The target is a Nif11 domain-containing protein from Halieaceae, or possibly one domain of it: MVNTLLREIELRLDALFAQLAEGFDAPPAQRLRLEGLLEAAALLGIATQAELEAVLTERYCAAFSCSPAEDFGAQWQRLFPFPQIPAMQRRAPVVPSTSDDL

The starting binder is an antibody Fv: VH: QVQLVESGGGVVRPGRSLRLSCAASGFTLRRFDMNWVRQAPGKGLEWVAYIKSRGDEKYYRDSVKGRFTISRDDSKNTLYLQMNSLRTEDTAVYYCARPKPLLGFEGVGLGLLNVWGLGTTVTVSS VL: DIVMTQSPLSLSVTPGEPASISCRSSQSLLYSDGFNYLDWYLQKPGHSPQLLIYLADLRFSGVPDRFSGSGSGTEYTLKISRVEAEDVGVYYCMQGLQFPLTFGQGTKLEIK

Predicted structure:
Amino acid sequence: MVNTLLREIELRLDALFAQLAEGFDAPPAQRLRLEGLLEAAALLGIATQAELEAVLTERYCAAFSCSPAEDFGAQWQRLFPFPQIPAMQRRAPVVPSTSDDL
Amino acid sequence: QVQLVESGGGVVRPGRSLRLSCAASGFTLRRFDMNWVRQAPGKGLEWVAYIKSRGDEKYYRDSVKGRFTISRDDSKNTLYLQMNSLRTEDTAVYYCARPKPLLGFEGVGLGLLNVWGLGTTVTVSS
Amino acid sequence: DIVMTQSPLSLSVTPGEPASISCRSSQSLLYSDGFNYLDWYLQKPGHSPQLLIYLADLRFSGVPDRFSGSGSGTEYTLKISRVEAEDVGVYYCMQGLQFPLTFGQGTKLEIK
Repeated sequence: MVNTLLREIELRLDALFAQLAEGFDAPPAQRLRLEGLLEAAALLGIATQAELEAVLTERYCAAFSCSPAEDFGAQWQRLFPFPQIPAMQRRAPVVPSTSDDL
Repeated sequence: QVQLVESGGGVVRPGRSLRLSCAASGFTLRRFDMNWVRQAPGKGLEWVAYIKSRGDEKYYRDSVKGRFTISRDDSKNTLYLQMNSLRTEDTAVYYCARPKPLLGFEGVGLGLLNVWGLGTTVTVSS
Repeated sequence: DIVMTQSPLSLSVTPGEPASISCRSSQSLLYSDGFNYLDWYLQKPGHSPQLLIYLADLRFSGVPDRFSGSGSGTEYTLKISRVEAEDVGVYYCMQGLQFPLTFGQGTKLEIK
């Protein structure tokens, strides 16, 4: 059971990072559900914060061939692992140009 | 190594056209949103245009709307800026710039421009 | 459009001394997610810009810890705790909250 939750977290991290590596935006629901699983793992004592950061680092490196610290700097943990909304995962509102519509 | 190299700049008269190219190497362009940013001689940085990774959304600064078109050809790993009806105030060094995506939802966080090209110079003069 | 205003526009600093650059936005850059969408860039003479700070106070990878960002809402500051010769160039703030993306006018930092 405990191994099942962590395994599911890893699978969903891989799916999320694969979408981002392919240039897709991650759907909000997919991301929110993943963040909820990470919170549950911590709340239930299934994994420590440090263990969840290690899992995140491992799956990120597998997808992007570099660590989150290499990509985002030494303070990257403020973006992770906390999959806390509204931590950082928003883009500016997208508004199509009227002069480019046509 | 990750690199962006612009080309296609030159000296032209007002009203003419130029097409800028931005060749990407060391990464797959298809995976990234892209920007053009320009800098007039002795002046500051000015954002010009943006295109989504899938090419389905494009944004422009008001002064170039209707004259400039950003596009991408992912099979050639190249970003383009078609500049029509050029004006003297379009004189600048043009950079392409790639953001680093923040594991994201749609819709916010347009910055984090961590890879910039070398720049190509466009001079529009009579 | 969000107008970004920097001060000072020029700064001369003795090596080893601190420097501070301000950036003000015409609208709040604080979004409902709790982040301030403000970047700092350095353009060294003859070079393309390079990212220093994003989301107001996060140092990008490879940026020395003598650089720090702070601020919220409409007021932001970049500080260099001990200026070095390699820090010479023009510093720009940029808002990444909405289109059009907009930069401050730039602050030129020189060594005395």

Numbering is sequential along each chain. The prefixes H: and L: mark the binder's heavy and light chains, and unprefixed residues belong to the target. All structures and outcomes here are computational predictions, and real binding may differ.

The site includes an acidic helix end and loop from Leu20 to Asp25, a largely helical stretch bearing Asp71, Phe72, Arg78 and Leu79, and a long, proline-rich tail. Each step mutates the best design so far, the incumbent, and is judged against it.

Step 1 is H:p.Arg31His + H:p.Tyr59Glu. The CDR-H1 arginine rests on Ala21 and hydrogen-bonds to its backbone, while the CDR-H2 tyrosine lies against Val94. The variant ranks worse and is dropped. It cannot be placed reliably on the target, so contacts offer no explanation.

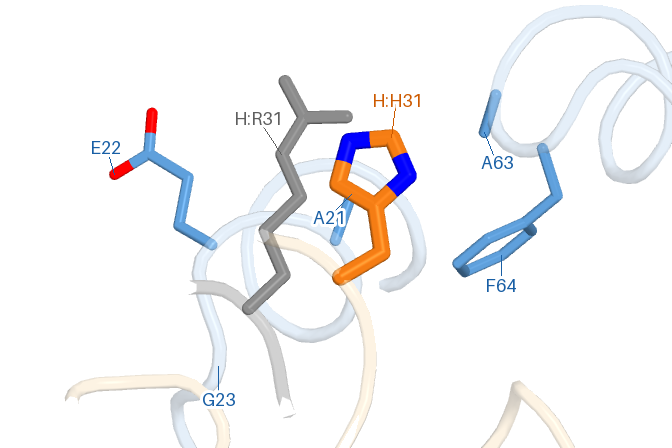
H:p.Arg31His near Ala21, Glu22 and Gly23, with the old side chain gray, the new one orange and target residues blue. Dashes in these pictures mark polar contacts in a single prediction; some don't hold up in repeat predictions, and the text doesn't count them.

Step 2 is H:p.Lys100Asn + L:p.Leu58Thr. The CDR-H3 lysine forms a salt bridge with Asp71 and leans on Phe72; the CDR-L2 leucine sits among Gln75, Arg78 and Leu79. This pair underperforms in silico. No dependable pose emerges, but the loss of charge and of nonpolar surface are both plausible costs.

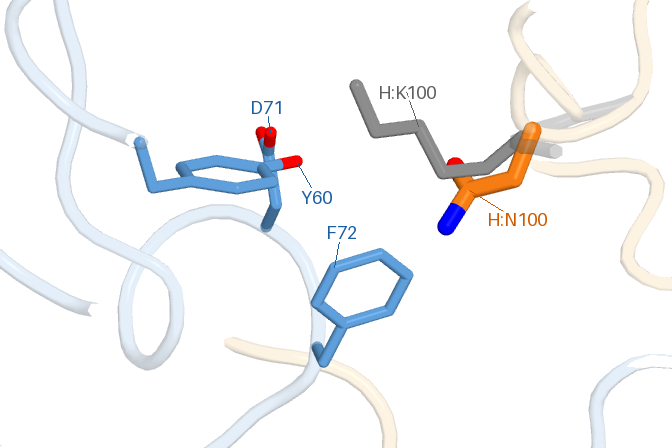
H:p.Lys100Asn beside Tyr60, Asp71 and Phe72, with the variant laid onto the earlier pose.

Step 3 is H:p.Glu106Leu + L:p.Tyr54Phe. The CDR-H3 glutamate presses against the like-charged Asp25; the framework tyrosine contacts Phe72 and Leu79 and hydrogen-bonds to the Phe72 backbone. The ranking hardly moves, so the incumbent stays. H:Leu106 reaches Leu79, L:Phe54 keeps the packing without the hydrogen bond, and L:Phe60 leaves Asp71. Gains and losses may cancel.

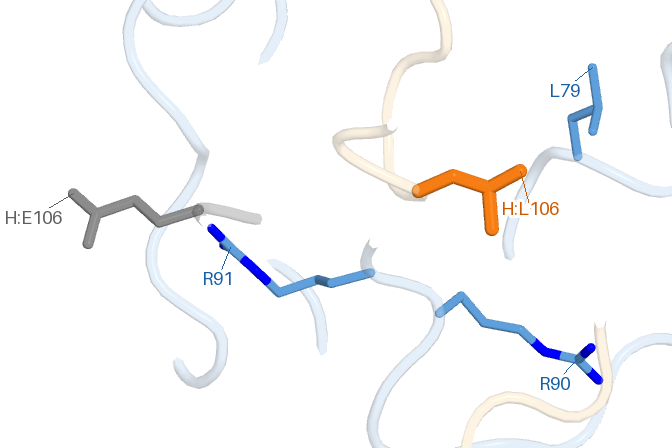
H:p.Glu106Leu with Leu79, Arg90 and Arg91, the old binder laid onto the new pose.

Step 4 is H:p.Asp56Ser + L:p.Asp33Asn, in CDR-H2 and CDR-L1. Neither aspartate has a steady target contact. The combination is predicted to stabilize the complex and becomes the incumbent. H:Ser56 remains free, while L:Asn33 grazes Gln89, Arg90 and Arg91. In the shifted pose, H:Arg54 gains a salt bridge to Glu22 and H:Arg31 loses its hydrogen bond to Ala21. Shedding negative charge may suit this acidic target, though neither mutation can be credited alone.

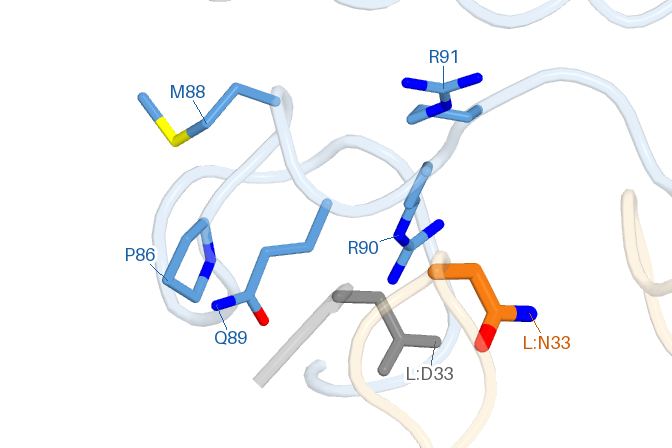
L:p.Asp33Asn near Gln89, Arg90 and Arg91.

Step 5, H:p.Glu106Pro, replaces a glutamate that now only brushes Ala92. The variant ranks about level and is not kept. Proline skims Ile85 and Ala87, and L:Phe35 gains contact with Leu79. The glutamate apparently contributes little.

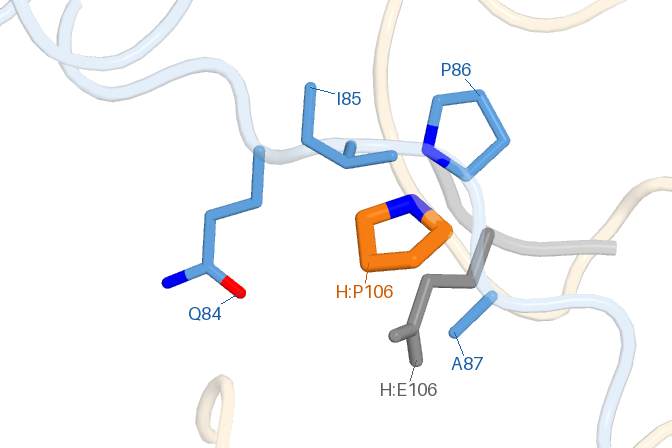
H:p.Glu106Pro beside Ile85 and Ala87, overlaid in the new pose.

Step 6 is H:p.Phe105Trp + H:p.Glu106Phe, at CDR-H3 neighbors that respectively rest on Leu79 and graze Ala92. Together they are predicted to destabilize the complex. Tryptophan lodges among Leu16, Phe17, Leu20, Ala26 and Leu34, and H:Phe106 takes over Leu79. However, H:Arg31 loses a salt bridge to Glu22 and H:Leu103 leaves Leu20, suggesting that the added bulk displaces useful contacts.

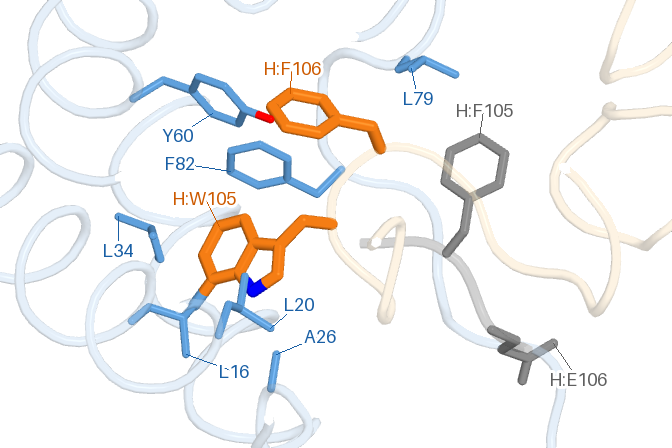
H:p.Phe105Trp + H:p.Glu106Phe among Leu16, Leu20, Leu34 and Leu79, overlaid in the new pose.

Step 7 is H:p.Arg31His + H:p.Lys100Leu. The arginine touches Ala21 and pairs with Glu22; the lysine touches Phe72 and pairs with Asp71. The result ranks worse. Histidine hydrogen-bonds to the Ala21 backbone and leucine retains Phe72, but both salt bridges disappear. New contacts elsewhere, including H:Pro101 against Asp71, seem insufficient to compensate.

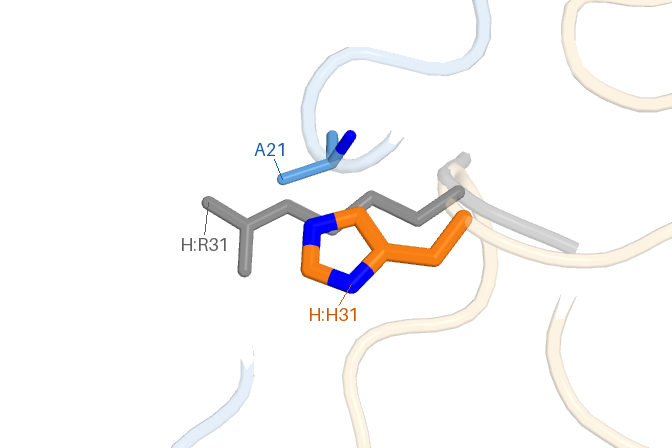
H:p.Arg31His beside Ala21, overlaid in the new pose.

Step 8, H:p.Phe105Met + H:p.Glu106Thr, again replaces the residues lying on Leu79 and near Ala92. Predicted performance is essentially unchanged, and the incumbent stands. Methionine settles against Ile85 and Met88, while threonine skims Leu20, Asp25 and Ala26. This part of CDR-H3 appears able to trade one nonpolar patch for another.

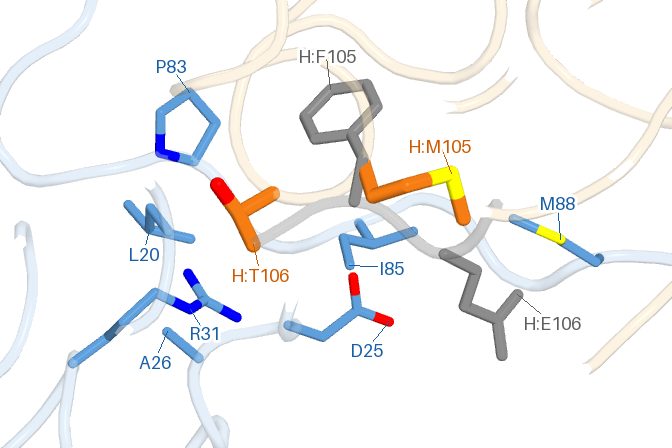
H:p.Phe105Met + H:p.Glu106Thr with Leu20, Asp25, Ile85 and Met88.

Step 9 is H:p.Arg54Asn + L:p.Ser32Asn. The CDR-H2 arginine lies on Phe24 and holds Glu22 by a salt bridge and a hydrogen bond to its backbone; the CDR-L1 serine brushes Gln89. In silico, the variant underperforms. L:Asn32 fits more closely against Gln89, but H:Asn54 scarcely reaches Gly23 and Phe24, and H:Arg31 also releases Glu22. Losing the hold on that glutamate is the likely cause.

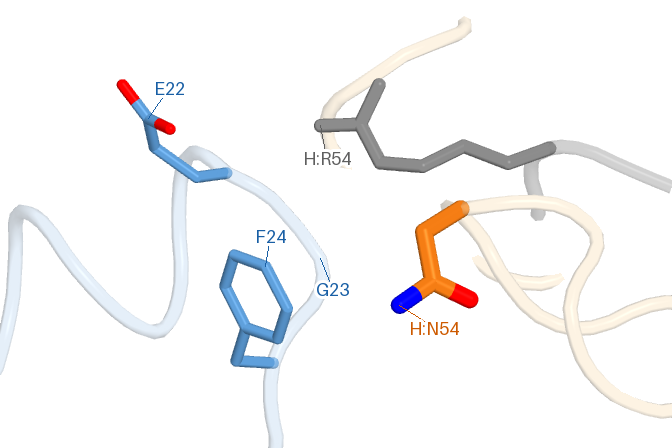
H:p.Arg54Asn near Glu22, Gly23 and Phe24.

Step 10, H:p.Tyr59Thr, removes a ring now resting on Ser97. The two designs rank alike, so tyrosine stays. Threonine has no lasting contact, but L:Tyr37 engages Pro86 and the Gln84 backbone, and H:Phe105 meets Ala26, perhaps offsetting the loss.

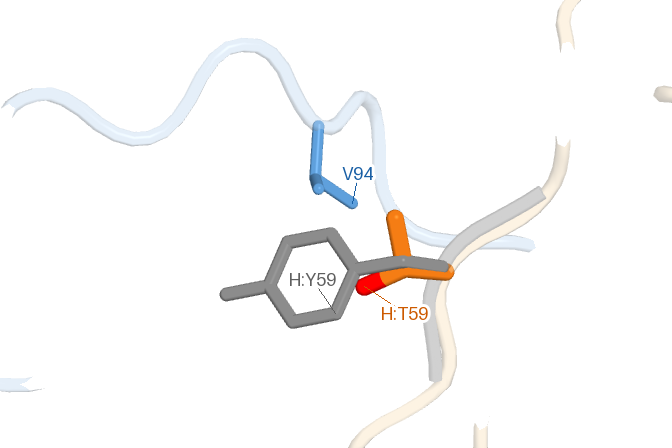
H:p.Tyr59Thr with Val94, overlaid in the new pose.

Step 11 is L:p.Tyr31Asp + L:p.Asn33Asp. These CDR-L1 residues lightly touch the tail, the tyrosine at Ala92 and Pro93, the asparagine from Gln89 to Arg91. The pair ranks worse. L:Asp31 finds no steady partner and L:Asp33 grazes Pro86 and Met88, although H:Tyr60 gains a hydrogen bond to Asp100. Added negative charge may be unfavorable, consistent with step 4.

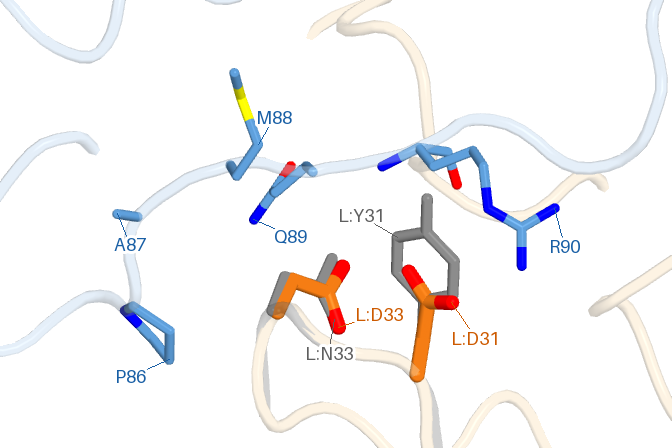
L:p.Tyr31Asp + L:p.Asn33Asp along Pro86 to Arg90, overlaid in the new pose.

Step 12 is H:p.Arg54Gly + L:p.Arg59Ile. The first arginine engages Glu22 and Phe24; the second, in CDR-L2, skims Phe72, Gly73 and Gln75. The mutations are predicted to destabilize the complex. Isoleucine keeps the same faint contacts, whereas glycine has none that persist and the H:Arg31 salt bridge breaks. Disengagement from Glu22 again seems responsible, though it is not isolated.

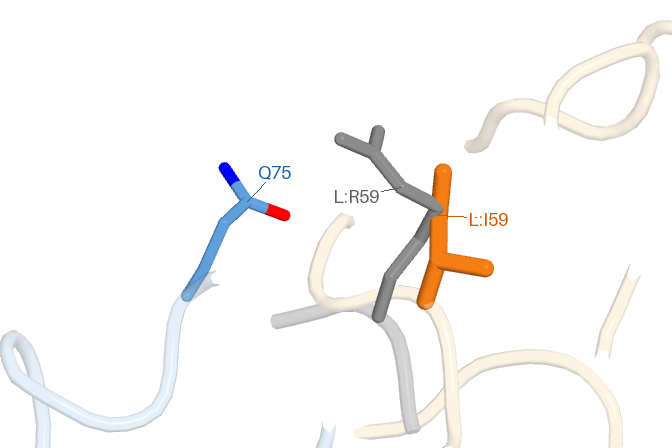
L:p.Arg59Ile beside Gln75.

Step 13, H:p.Glu106Gly, removes the side chain of the residue brushing Ala92. It makes no appreciable difference in silico and is not retained. Glycine lies loosely by Asp25, Ala26 and Gln89, further evidence that this position is permissive.

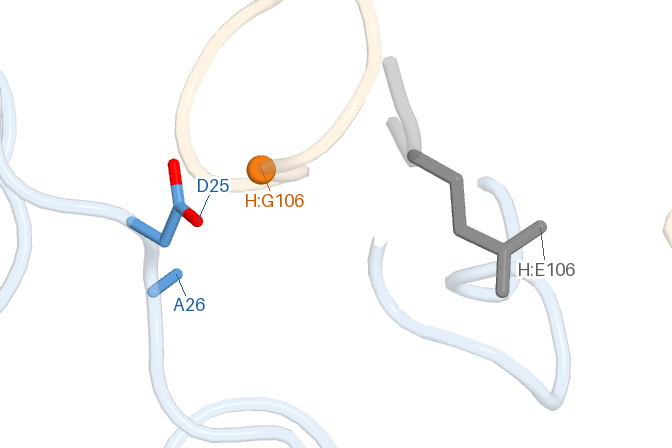
H:p.Glu106Gly near Asp25 and Ala26, overlaid in the new pose.

Step 14 is H:p.Tyr59Phe + L:p.Asp57Tyr. The tyrosine contacts Ser97, and the CDR-L2 aspartate forms a salt bridge with Arg78. This variant ranks far worse. H:Phe59 only grazes Pro96 and Thr98, L:Tyr57 only grazes Gln75 and Arg78, and L:Tyr54 no longer lies against Phe72. Since H:Tyr59 tolerates replacement by threonine, exchanging the salt bridge for a bulky neutral ring is the likelier cause.

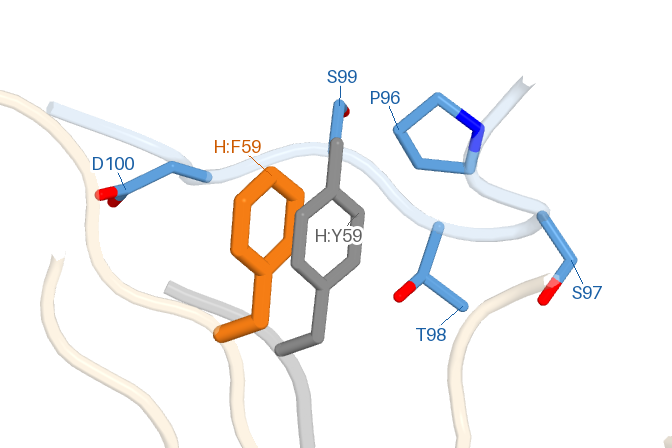
H:p.Tyr59Phe alongside Pro96 to Asp100.

Step 15, L:p.Asp57Glu + L:p.Arg59Thr, alters the partner of Arg78 and the arginine skimming Phe72, Gly73 and Gln75. It underperforms the incumbent in silico. Glutamate preserves the salt bridge and threonine the light contacts, so these do not explain the result. The longer acid or the lost positive charge may matter.

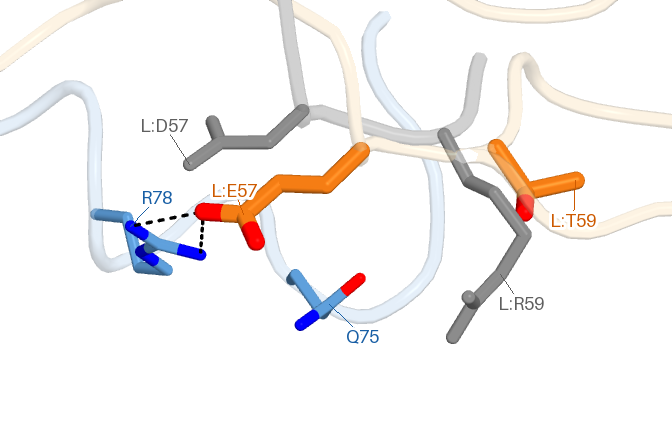
L:p.Asp57Glu + L:p.Arg59Thr with Gln75 and Arg78.

Step 16 is H:p.Tyr59Met + L:p.Phe35Leu. The tyrosine rests on Ser97, and the CDR-L1 phenylalanine just reaches Arg78. A less stable complex is predicted. Methionine brushes Arg91, leucine meets Pro83, and nearby light-chain residues gain Gln84 and Pro86. Meanwhile L:Tyr54 loses Leu79 and H:Leu103 loses Leu20; the tail contacts may be a poor substitute here.

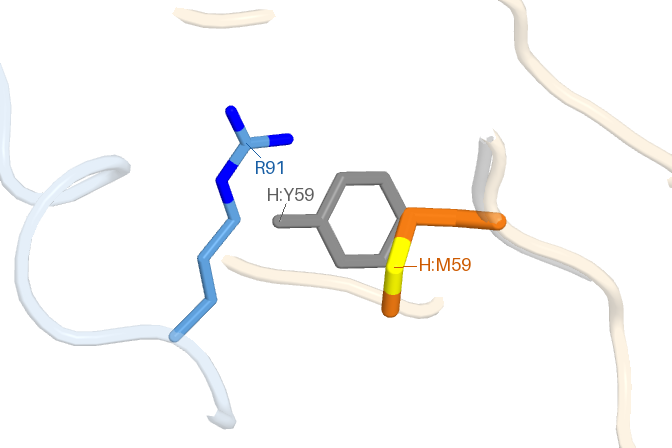
H:p.Tyr59Met near Arg91, overlaid in the new pose.

Step 17, L:p.Gly96Arg, changes a CDR-L3 glycine with no steady target contact. The variant outperforms the incumbent in silico and replaces it. Arginine has no steady contact either, so its effect is presumably indirect, through charge or loop shape. As the pose shifts, H:Leu103 exchanges Leu20 for Leu79, L:Phe35 also reaches Leu79, and L:Phe60 meets Phe72.

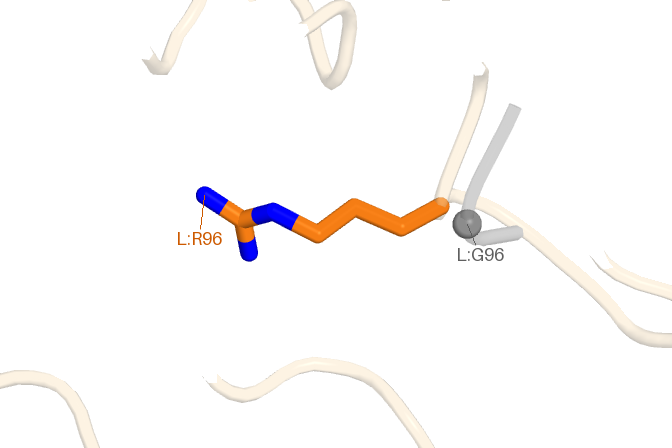
L:p.Gly96Arg, with no target residue close enough to draw.

Step 18, H:p.Leu102Tyr, replaces a CDR-H3 leucine seated against Phe72. It ranks worse. Tyrosine contacts Phe64 and Asp71 instead, H:Leu103 loses Tyr60 and Leu79, and L:Phe60 leaves Phe72. Although L:Tyr31 gains hydrogen bonds to the tail's backbone, the larger, more polar side chain probably disrupts a more valuable hydrophobic cluster.

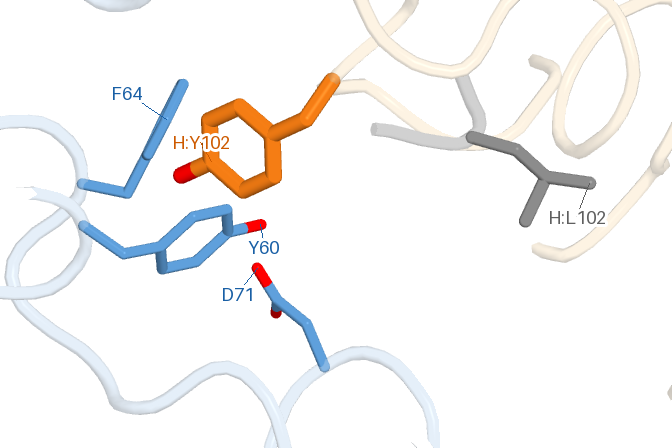
H:p.Leu102Tyr among Tyr60, Phe64 and Asp71, overlaid in the new pose.

The best design comes from step 17 and carries H:p.Asp56Ser + L:p.Asp33Asn + L:p.Gly96Arg: VH: QVQLVESGGGVVRPGRSLRLSCAASGFTLRRFDMNWVRQAPGKGLEWVAYIKSRGSEKYYRDSVKGRFTISRDDSKNTLYLQMNSLRTEDTAVYYCARPKPLLGFEGVGLGLLNVWGLGTTVTVSS VL: DIVMTQSPLSLSVTPGEPASISCRSSQSLLYSNGFNYLDWYLQKPGHSPQLLIYLADLRFSGVPDRFSGSGSGTEYTLKISRVEAEDVGVYYCMQRLQFPLTFGQGTKLEIK

It ranks far better than the start, and its interface is predicted with moderate confidence.

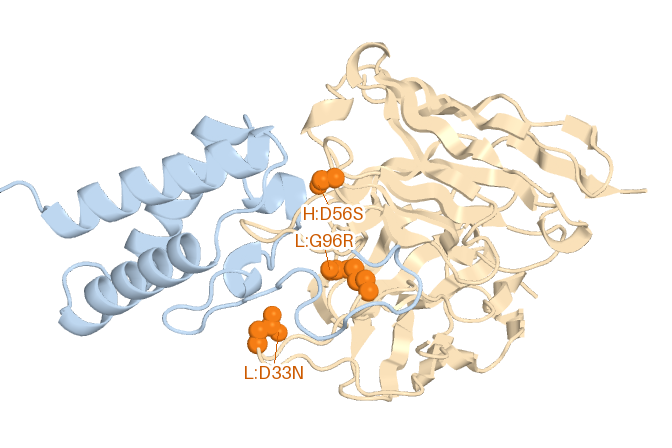
The final complex, with the target pale blue, the binder pale orange and side chains differing from the start as orange spheres.

The predictions favor a binder that surrounds Phe72 and Leu79 with nonpolar side chains: leucines at H:102, H:103, H:112 and L:58, and aromatic rings at L:35, L:54 and L:60. They also favor matched charges, with H:Arg31 and H:Arg54 facing Glu22, H:Lys100 facing Asp71, and L:Asp57 facing Arg78. H:Lys52 pairs with Asp25 in the model but is untested.

Positions with little direct contact appear to prefer neutral or positive residues to added acids. H:106 accepts several substitutions without benefit, and extra tail contacts do not reliably help. The changes to avoid, according to these predictions, are removing the salt-bridging side chains, making CDR-L1 more acidic, and introducing larger aromatics at H:102 or at H:105 and H:106 together.